# Editing an antibody against a phage head-tail connector protein

The target was a phage gp6-like head-tail connector protein, from a family that helps join a phage's head to its tail.

Target sequence: MIKVLIATSEELCKDVLRVDELVDTPLIRSAMLYAVAYLFEHREEANHHDLKETLYHLLGGLRKEVF

Starting antibody Fv: VH: QVQLVQSGAEVKKPGSSVKVSCKASGGDFDLLYIGWVRQAPGQGLEWVGSVYPLFGWTNYARKFQGRVTITADKSSNIAYMELTSLRFEDTAVYYCARLKLYFGSSGSHHFSYAMDVWGQGTTVTVSS VL: QSALTQPPSASGSPGQSVTISCTGTYNDIRYSGGVSWYQQHAGKVPKLMIFEDSKRPSGVPDRFSGSKSGNTASLTVSGLQAEDEADYYCSSYNPATLYMVFGGGTKLTVL

This is the structural model for those sequences.
């Protein structure tokens, strides 16, 4: 149960940032704390649109550019 | 419902250390984000730091960096705050509290933390 | 000196309204995830009264209200009662840095 929450949270953060590995920073820790809490309370939801949108908002300044 | 029970009062000499415990019940301890706040006599509330037990992640206020260590023992559901090199001005009541995450409404993209459950406090007196 | 500025005292008569201000930086007030307010009676532990600027936990009377404008958050206590005499602290938590800050506290006196 918790291991799945951790793995899903990590994958969502990596997807938002367009990276293969997460760097341990306060902002990324904040994103992980939020994602784990959200998934724990909304694990019965079919989609996580609100979670992903919040992660985009929080992490948007760090998102890697394709250029 | 989450409850936090702290260890008893301590009297310490300058230069020594104190370790305050905070036992949690009624929740999933790994997911309880635990914060520490102190209050010197006649003074306001002051942030000390936090621990997230699942990852063992800590964050310390700059004032306490290098003197404070906050830990969590997942097997006993106890968080600890240890403060070293005690000074007279460290005399205070030390509280642990849960940092509850409040999700924003759909589309808001905001969230906040607030301390909704508090321990009873532990008085630490630093005296010669 | 706290990161958030509150008046050291406030007062009002029973039945009146009183407003306590909490001023800080853009990052502490506007950019943060929300301002919280705590009530502390003498010798007691703090109690959460407001979170997310204006929301009340279950069991907190609706005469306690919060608002935010610019870099100032406000706690308003309407229909003032003797039991409202306490210290009040504002707080904010910055999710980007994981730091919490408190105001210096306001002693509310009911005349």
């Amino acid at each position: 149960m918790i291991k799945v929450l951790i793995a899903t949270s990590e994958e969502l953060c990596k997807d938002v940032l367009r990276v293969d590995e997460l760097v341990d920073t306060p902002l990324i820790r904040s994103a992980m704390l939020y994602a784990v809490a959200y998934l724990f309370e909304h694990r019965e939801e079919a989609n996580h649109h609100d979670l992903k949108e919040t992660l985009y908002h929080l992490l948007g300044g760090l998102r890697k550019e394709v250029f | 419902q989450v409850q936090l029970v702290q260890s008893g009062a301590e009297v310490k000499k300058p230069g020594s250390s104190v370790k305050v415990s905070c036992k949690a019940s009624g929740g999933d301890f790994d997911l309880l984000y635990i914060g520490w706040v102190r209050q010197a006599p006649g003074q306001g509330l002051e942030w000390v730091g936090s621990v997230y037990p699942l990852f063992g992640w800590t964050n310390y206020a700059r004032k306490f960096q290098g003197r404070v260590t906050i830990t969590a023992d997942k097997s006993s559901n106890i968080a600890y705050m240890e403060l070293t090199s005690l000074r007279f001005e460290d005399t205070a009541v030390y509280y642990c509290a849960r940092l509850k995450l409040y999700f924003g409404s759909s589309g808001s993209h905001h969230f906040s933390y607030a301390m909704d459950v508090w321990g009873q406090g532990t008085t630490v007196t630093v005296s010669s | 000196q706290s990161a958030l500025t509150q008046p050291p005292s406030a007062s009002g008569s029973p039945g009146q309204s009183v407003t306590i201000s909490c001023t800080g930086t853009y990052n502490d007030i506007r950019y943060s995830g929300g301002v919280s307010w705590y009530q502390q009676h003498a010798g007691k532990v703090p109690k959460l009264m407001i979170f997310e600027d204006s929301k009340r936990p279950s069991g907190v009377p609706d005469r306690f209200s919060g608002s935010k404008s610019g870099n100032t958050a406000s706690l308003t206590v309407s229909g003032l009662q003797a039991e409202d005499e306490a210290d009040y602290y504002c707080s904010s938590y910055n999710p980007a840095t994981l730091y919490m800050v408190f105001g210096g506290g306001t002693k509310l006196t009911v005349l």

The site lay on the target's helices, where nonpolar and aromatic residues such as Ile2, Leu33, Tyr34, Phe40 and Leu58 mixed with polar ones such as Arg29 and Ser30. Antibody residues below are marked VH or VL and numbered sequentially along each chain; unmarked residues belong to the target.

All structures were computed, and each edit's effect was inferred from the predicted interface rather than measured.

## 1. VH L101V

VH L101V, in CDR-H3, was predicted to be helpful, and this design became the running best. Valine lay against target Tyr34 just as leucine had, while VL Leu98 lost contact with Arg29. The shorter, more constrained side chain may have fitted better, but the contacts did not explain the gain.

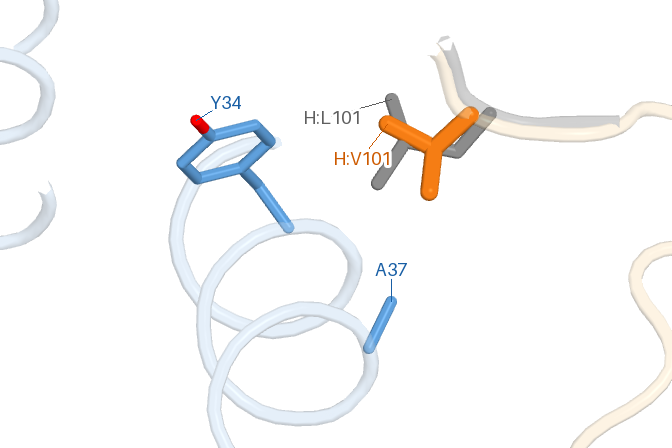
VH L101V beside target Tyr34 and Ala37, with the old side chain gray, the new one orange and target residues blue. Here and below, any dashes link polar atoms that lie close in one sampled model; the discussion ignores those that don't recur across predictions.

## 2. VH S108H+H109T+F111V

The CDR-H3 edits VH S108H+H109T+F111V were predicted to be harmful and were dropped. VH Phe111 had spanned Tyr34, Thr54 and Leu58, whereas valine reached only Leu58. VH Thr109 still touched His57 but lacked histidine's hydrogen bond to it, and VH position 108 lost a faint contact with Thr54. Either the reduced coverage or the missing bond could have mattered.

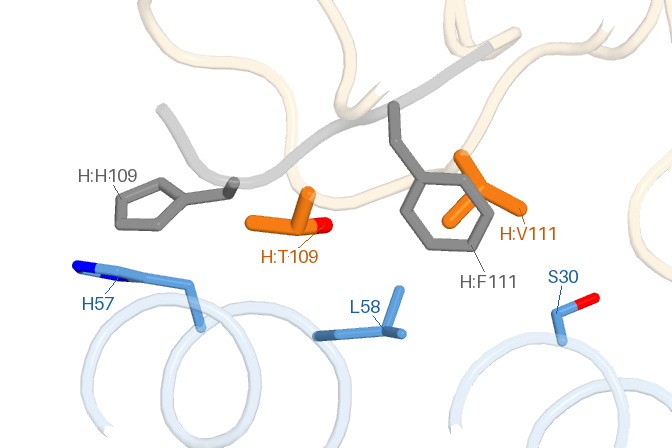
VH F111V and H109T near target Ser30, His57 and Leu58, with the old binder laid onto the new pose.

## 3. VH S106N

The prediction for VH S106N, also in CDR-H3, was strongly harmful, so serine stayed. Its hydroxyl had hydrogen-bonded to Asp50, but asparagine found no steady partner. Nearby VH Phe103 left Ala37, Tyr38 and Glu41 and met Thr54 instead. This suggests that even a modest polar substitution can unsettle the surrounding loop.

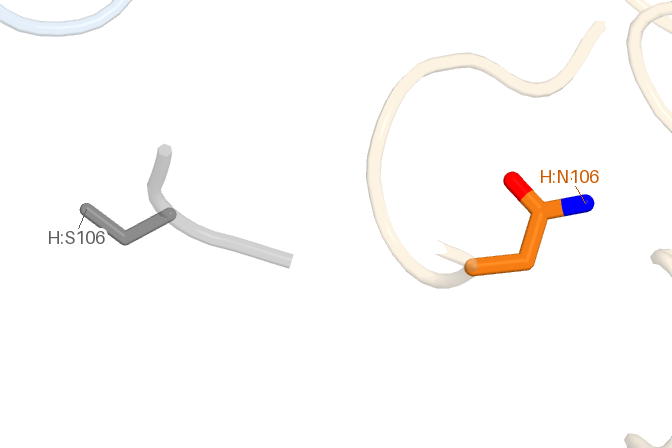
VH S106N, with the old binder laid onto the new pose.

## 4. VH L54Y

In CDR-H2, VH L54Y was predicted to be harmful and was not kept. Tyrosine touched Ile2 and Ile6 as leucine had, and VH Leu31 gained contact with Ile2. The ring brought no new partners of its own, so its bulk may have fitted this aliphatic patch poorly.

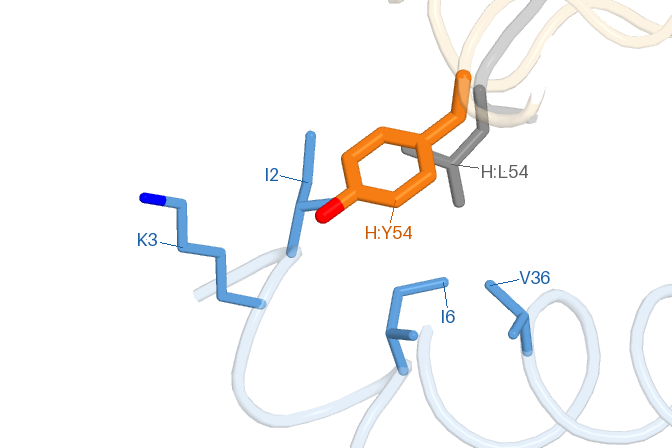
VH L54Y with target Ile2, Lys3, Ile6 and Val36.

## 5. VH F103L+G104L and VL T97N

Combining VH F103L+G104L in CDR-H3 with VL T97N in CDR-L3 was predicted to be harmful, leaving the running best unchanged. VH Leu103 retained most of phenylalanine's partners but missed His42, and VH Leu104 only grazed Tyr34. VL Asn97 lost a slight contact with Pro26, while VH Phe111 parted from Thr54. Removing the broad aromatic face was a plausible cost, though it was not tested alone.

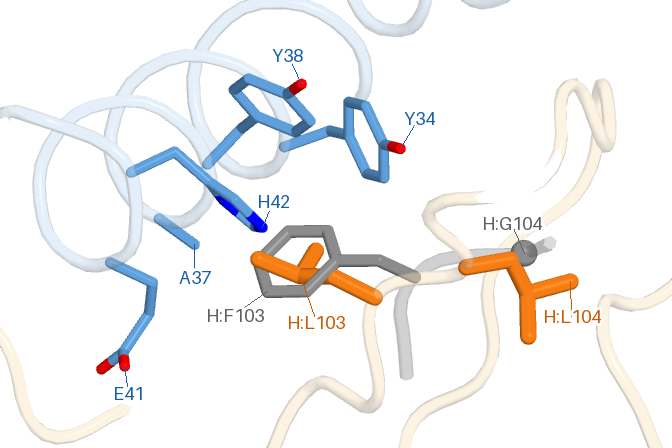
VH F103L+G104L with target Tyr34, Ala37, Tyr38, Glu41 and His42.

## 6. VH D30G+Y33N+F55Y

VH D30G+Y33N+F55Y, spanning CDR-H1 and CDR-H2, was predicted to be harmful and was discarded. VH Asn33 scarcely reached Leu33, where tyrosine had rested, and VH Gly30 gave up a marginal contact with Ile2. VH Tyr55 kept Met32 but exchanged Ile6 for Leu33 and Val36. CDR-H3 also lost contacts with Tyr34 and Thr54, so the cost may have spread beyond the edited loops.

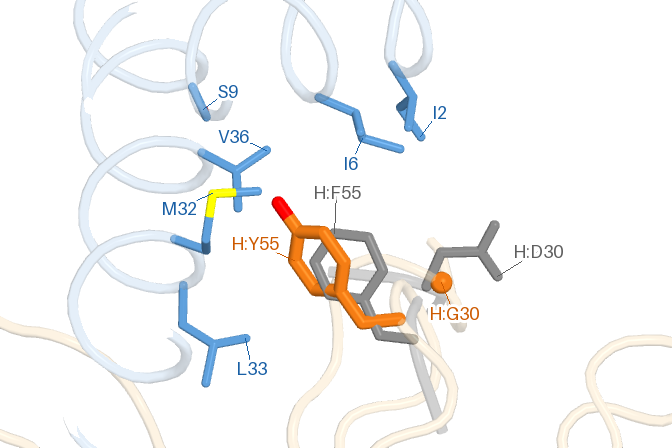
VH F55Y and D30G with target Ile2, Ile6, Met32, Leu33 and Val36.

## 7. VH L31Y+S108T and VL L98K

Together, VH L31Y+S108T and VL L98K were predicted to be very harmful, and none was retained. Previously, VH Leu31 in CDR-H1 had met Phe40, VH Ser108 in CDR-H3 had brushed Thr54, and VL Leu98 in CDR-L3 had covered Pro26 and Ser30. The new complex was too uncertain for its contacts to be interpreted. Replacing interface leucines with a bulky ring and a charge was one possible cause.

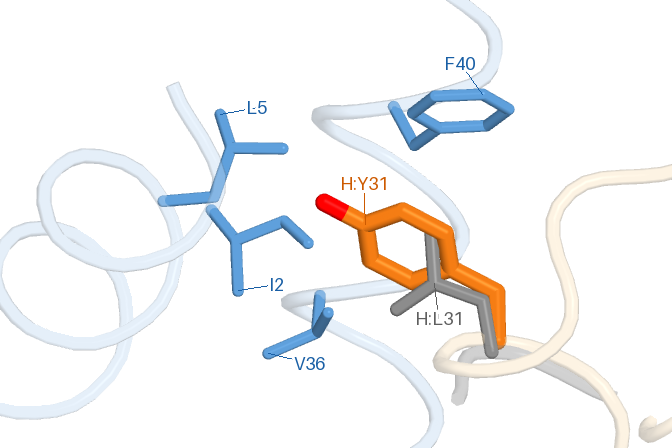
VH L31Y with target Ile2, Leu5, Val36 and Phe40.

## 8. VL L98V

Shortening a CDR-L3 side chain through VL L98V was predicted to be harmful, so leucine remained. Both residues touched Pro26 and Ser30, leaving no obvious explanation. Leucine's longer reach may have filled the space more closely.

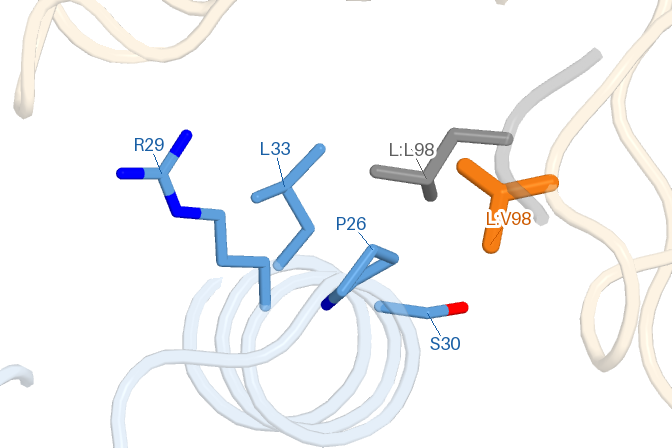
VL L98V with target Pro26, Arg29, Ser30 and Leu33.

## 9. VH D28I

VH D28I, in CDR-H1, was predicted to be helpful and joined VH L101V in the running best. Aspartate had only skimmed Ile2, whereas isoleucine settled against Phe40. Exchanging a charge for a hydrocarbon side chain probably suited this nonpolar part of the site.

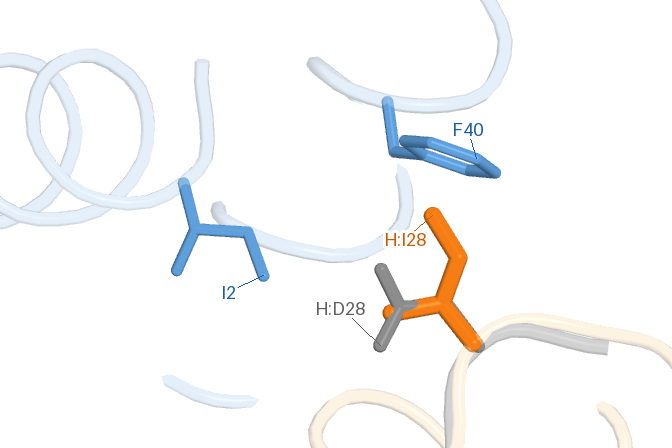
VH D28I with target Ile2 and Phe40.

## 10. VH G56D and VL S32Y+M100W

The design carrying VH G56D and VL S32Y+M100W was predicted to be helpful, and all three edits were carried forward. In CDR-L1, VL Tyr32 reached Leu58, where serine had made no lasting contact. VH position 56 in CDR-H2 and VL position 100 in CDR-L3 had no steady partner before or after, while VL Leu98 regained Arg29. The ring against Leu58 may have contributed, but so could indirect effects of the other edits.

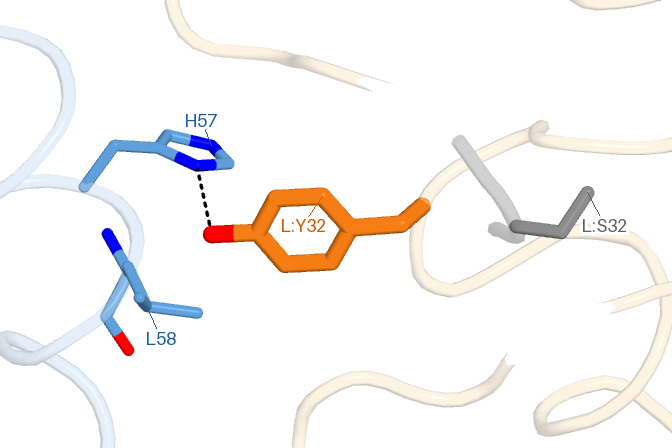
VL S32Y with target His57 and Leu58.

## 11. VH G104P and VL I29V+P95L

VH G104P with VL I29V+P95L was predicted to be helpful, giving a new running best. In CDR-H3, VH Pro104 rested on Tyr34, which glycine had merely brushed. In CDR-L3, VL Leu95 preserved proline's backbone hydrogen bond to Ser30 and its contact with Leu58. VL position 29, in CDR-L1, stayed off the target.

Nearby, Leu27 gained a contact with VL Tyr31 and a backbone-to-backbone hydrogen bond with VL Ala96, although VH Trp57 lost Leu33 and VL Leu98 lost Arg29. Proline restricts the backbone, so adding one and removing another may have reshaped both loops favorably.

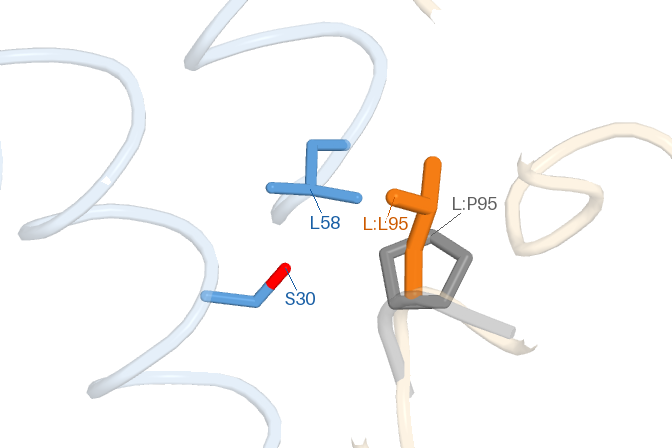
VL P95L with target Ser30 and Leu58.

## 12. VH L54D+F55M+S108E

VH L54D+F55M+S108E was predicted to be harmless but offered no clear gain, so it was not adopted. In CDR-H2, VH Asp54 kept Ile2 but lost Ile6, and VH Met55 kept Val36 while trading Ile6 and Met32 for Leu33. VH position 108 in CDR-H3 still only grazed Thr54. Gains elsewhere may have compensated: VH Leu31 met Val36 and Ala37, and VH Tyr33 hydrogen-bonded to the Leu33 backbone.

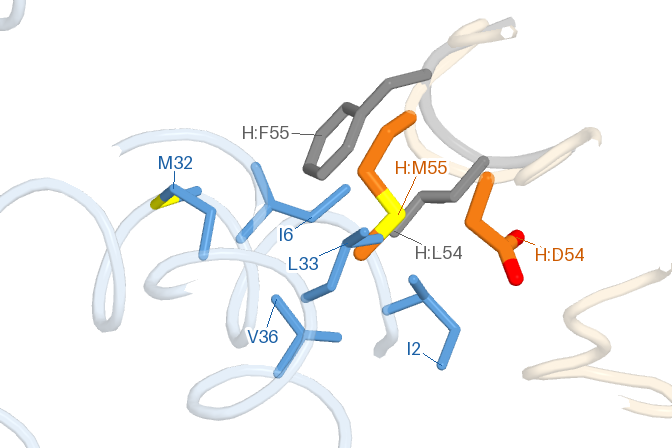
VH F55M and L54D with target Ile2, Ile6, Met32, Leu33 and Val36.

## 13. VH F111W and VL A96M+T97R

Enlarging side chains through VH F111W in CDR-H3 and VL A96M+T97R in CDR-L3 was predicted to be harmful, and the running best stood. Tryptophan had the same partners as phenylalanine, and VL Arg97 remained marginal at Pro26. VL Met96 touched Leu27 but lacked alanine's backbone hydrogen bond, and VL Tyr31 lost Leu27 as well. The added bulk may have disturbed this close approach.

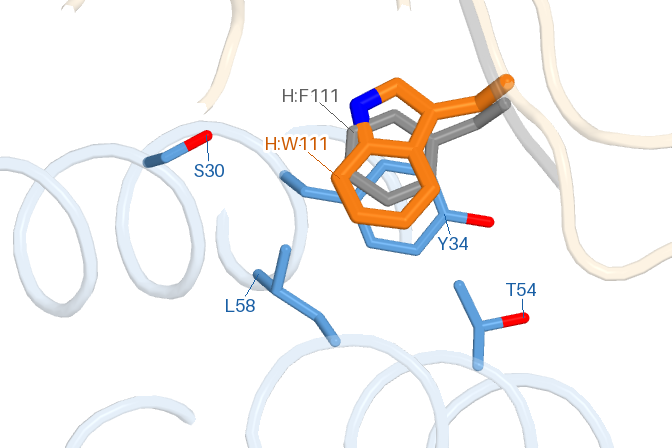
VH F111W with target Ser30, Tyr34, Thr54 and Leu58.

## 14. VH W57Y

The CDR-H2 edit VH W57Y was predicted to be roughly neutral and was left out. Tyrosine kept tryptophan's contact with Arg29 and exchanged Met32 for Leu33. Either aromatic ring apparently provided an adequate surface beside the arginine.

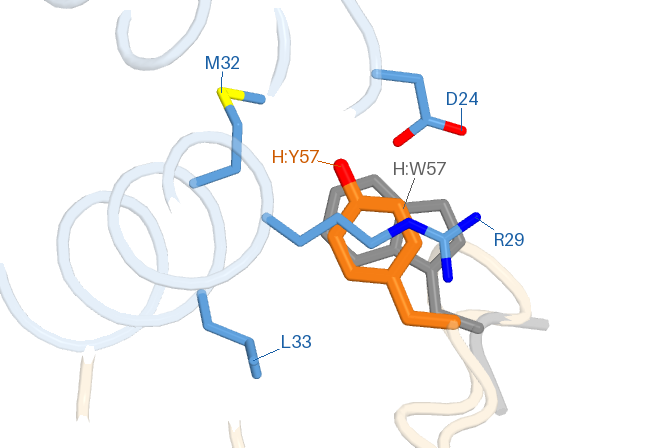
VH W57Y with target Asp24, Arg29, Met32 and Leu33.

## 15. VH Y52F

Removing a CDR-H2 hydroxyl with VH Y52F was predicted to be harmless, without displacing the running best. Phenylalanine lay against Leu33 as tyrosine had, suggesting that the hydroxyl added little there.

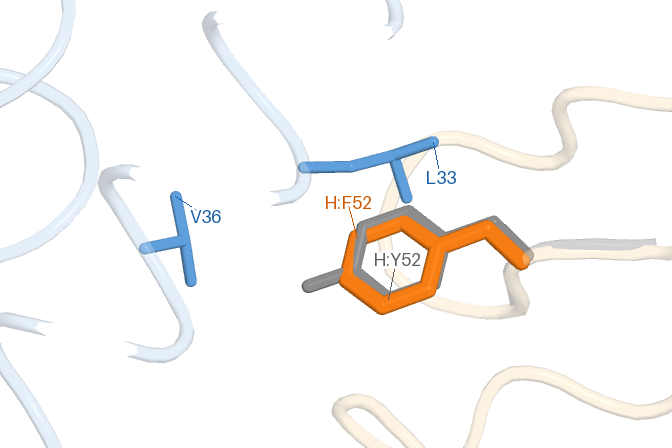
VH Y52F with target Leu33 and Val36.

## 16. VH Y33D+H109Y+Y113F

A harmful effect was predicted for VH Y33D+H109Y+Y113F, which was set aside. In CDR-H1, VH Asp33 retained little of tyrosine's contact with Leu33. In CDR-H3, VH Tyr109 kept Glu53, Thr54 and His57, while VH Phe113 lost a faint contact with Tyr34. The VL Ala96 bond to Leu27 also disappeared. A short, charged side chain beside nonpolar Leu33 was a plausible liability, though not an isolated one.

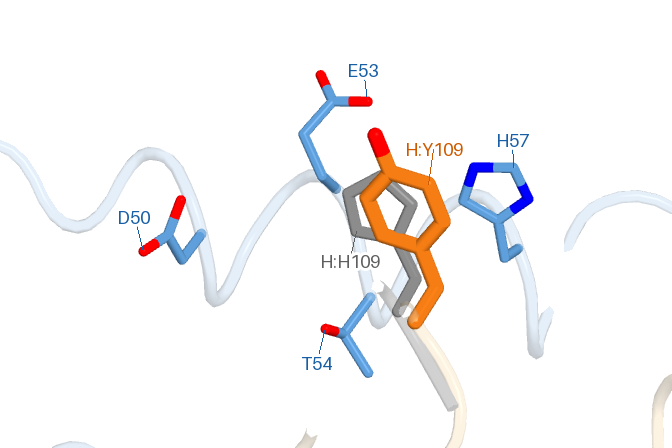
VH H109Y with target Asp50, Glu53, Thr54 and His57.

## 17. VH Y52R

VH Y52R, in CDR-H2, was predicted to be harmful, so tyrosine stayed. Arginine still touched Leu33, as VH Phe55 and VH Trp57 now did, but VL Ala96 lost its bond to Leu27. Since phenylalanine had been tolerated, this position probably suited an uncharged ring better than a flexible, charged chain.

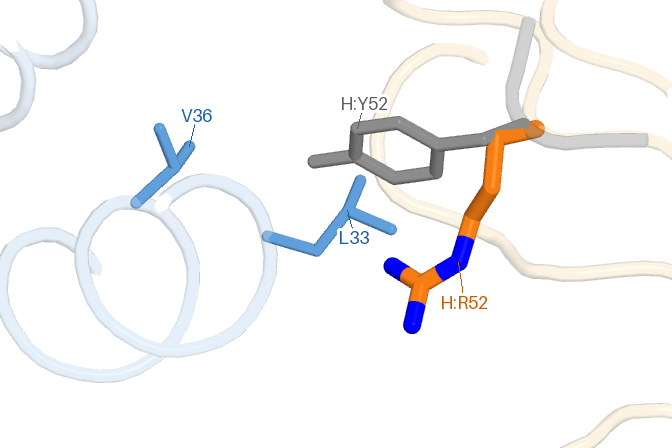
VH Y52R with target Leu33 and Val36.

## The resulting antibody

Design 11 was the overall best, with a predicted interface far better than the starting one. It carried VH D28I+G56D+L101V+G104P and VL I29V+S32Y+P95L+M100W.

Final sequence: VH: QVQLVQSGAEVKKPGSSVKVSCKASGGIFDLLYIGWVRQAPGQGLEWVGSVYPLFDWTNYARKFQGRVTITADKSSNIAYMELTSLRFEDTAVYYCARLKVYFPSSGSHHFSYAMDVWGQGTTVTVSS VL: QSALTQPPSASGSPGQSVTISCTGTYNDVRYYGGVSWYQQHAGKVPKLMIFEDSKRPSGVPDRFSGSKSGNTASLTVSGLQAEDEADYYCSSYNLATLYWVFGGGTKLTVL

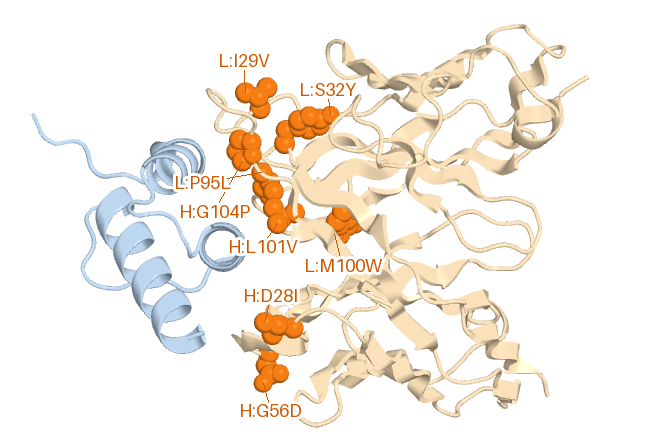
The final complex, with the target pale blue, the binder pale orange and side chains that differ from the start as orange spheres.

## What this target wants from a binder

The predictions favored broad nonpolar coverage of the helices. Aliphatic VH Ile28 and VH Leu31 met Phe40, while the rings of VH Tyr33 and VH Tyr52 met Leu33. Compact VH Val101 and VH Pro104 joined aromatic VH Phe103 and VH Phe111 around Tyr34. CDR-L3 supplied backbone hydrogen bonds to Ser30 and Leu27, along with VL Leu98 against Pro26.

There was room for another aromatic ring at VH positions 52 and 57, and VH positions 54 and 55 tolerated one combined change. Single edits argued against arginine at VH 52, tyrosine at VH 54, valine at VL 98 and especially asparagine at VH 106, although the serine's bond to Asp50 was absent from the final model. With less certainty, because the edits came in groups, the predictions also disfavored removing the rings at VH 33, 103 and 111 or crowding CDR-L3 near Leu27.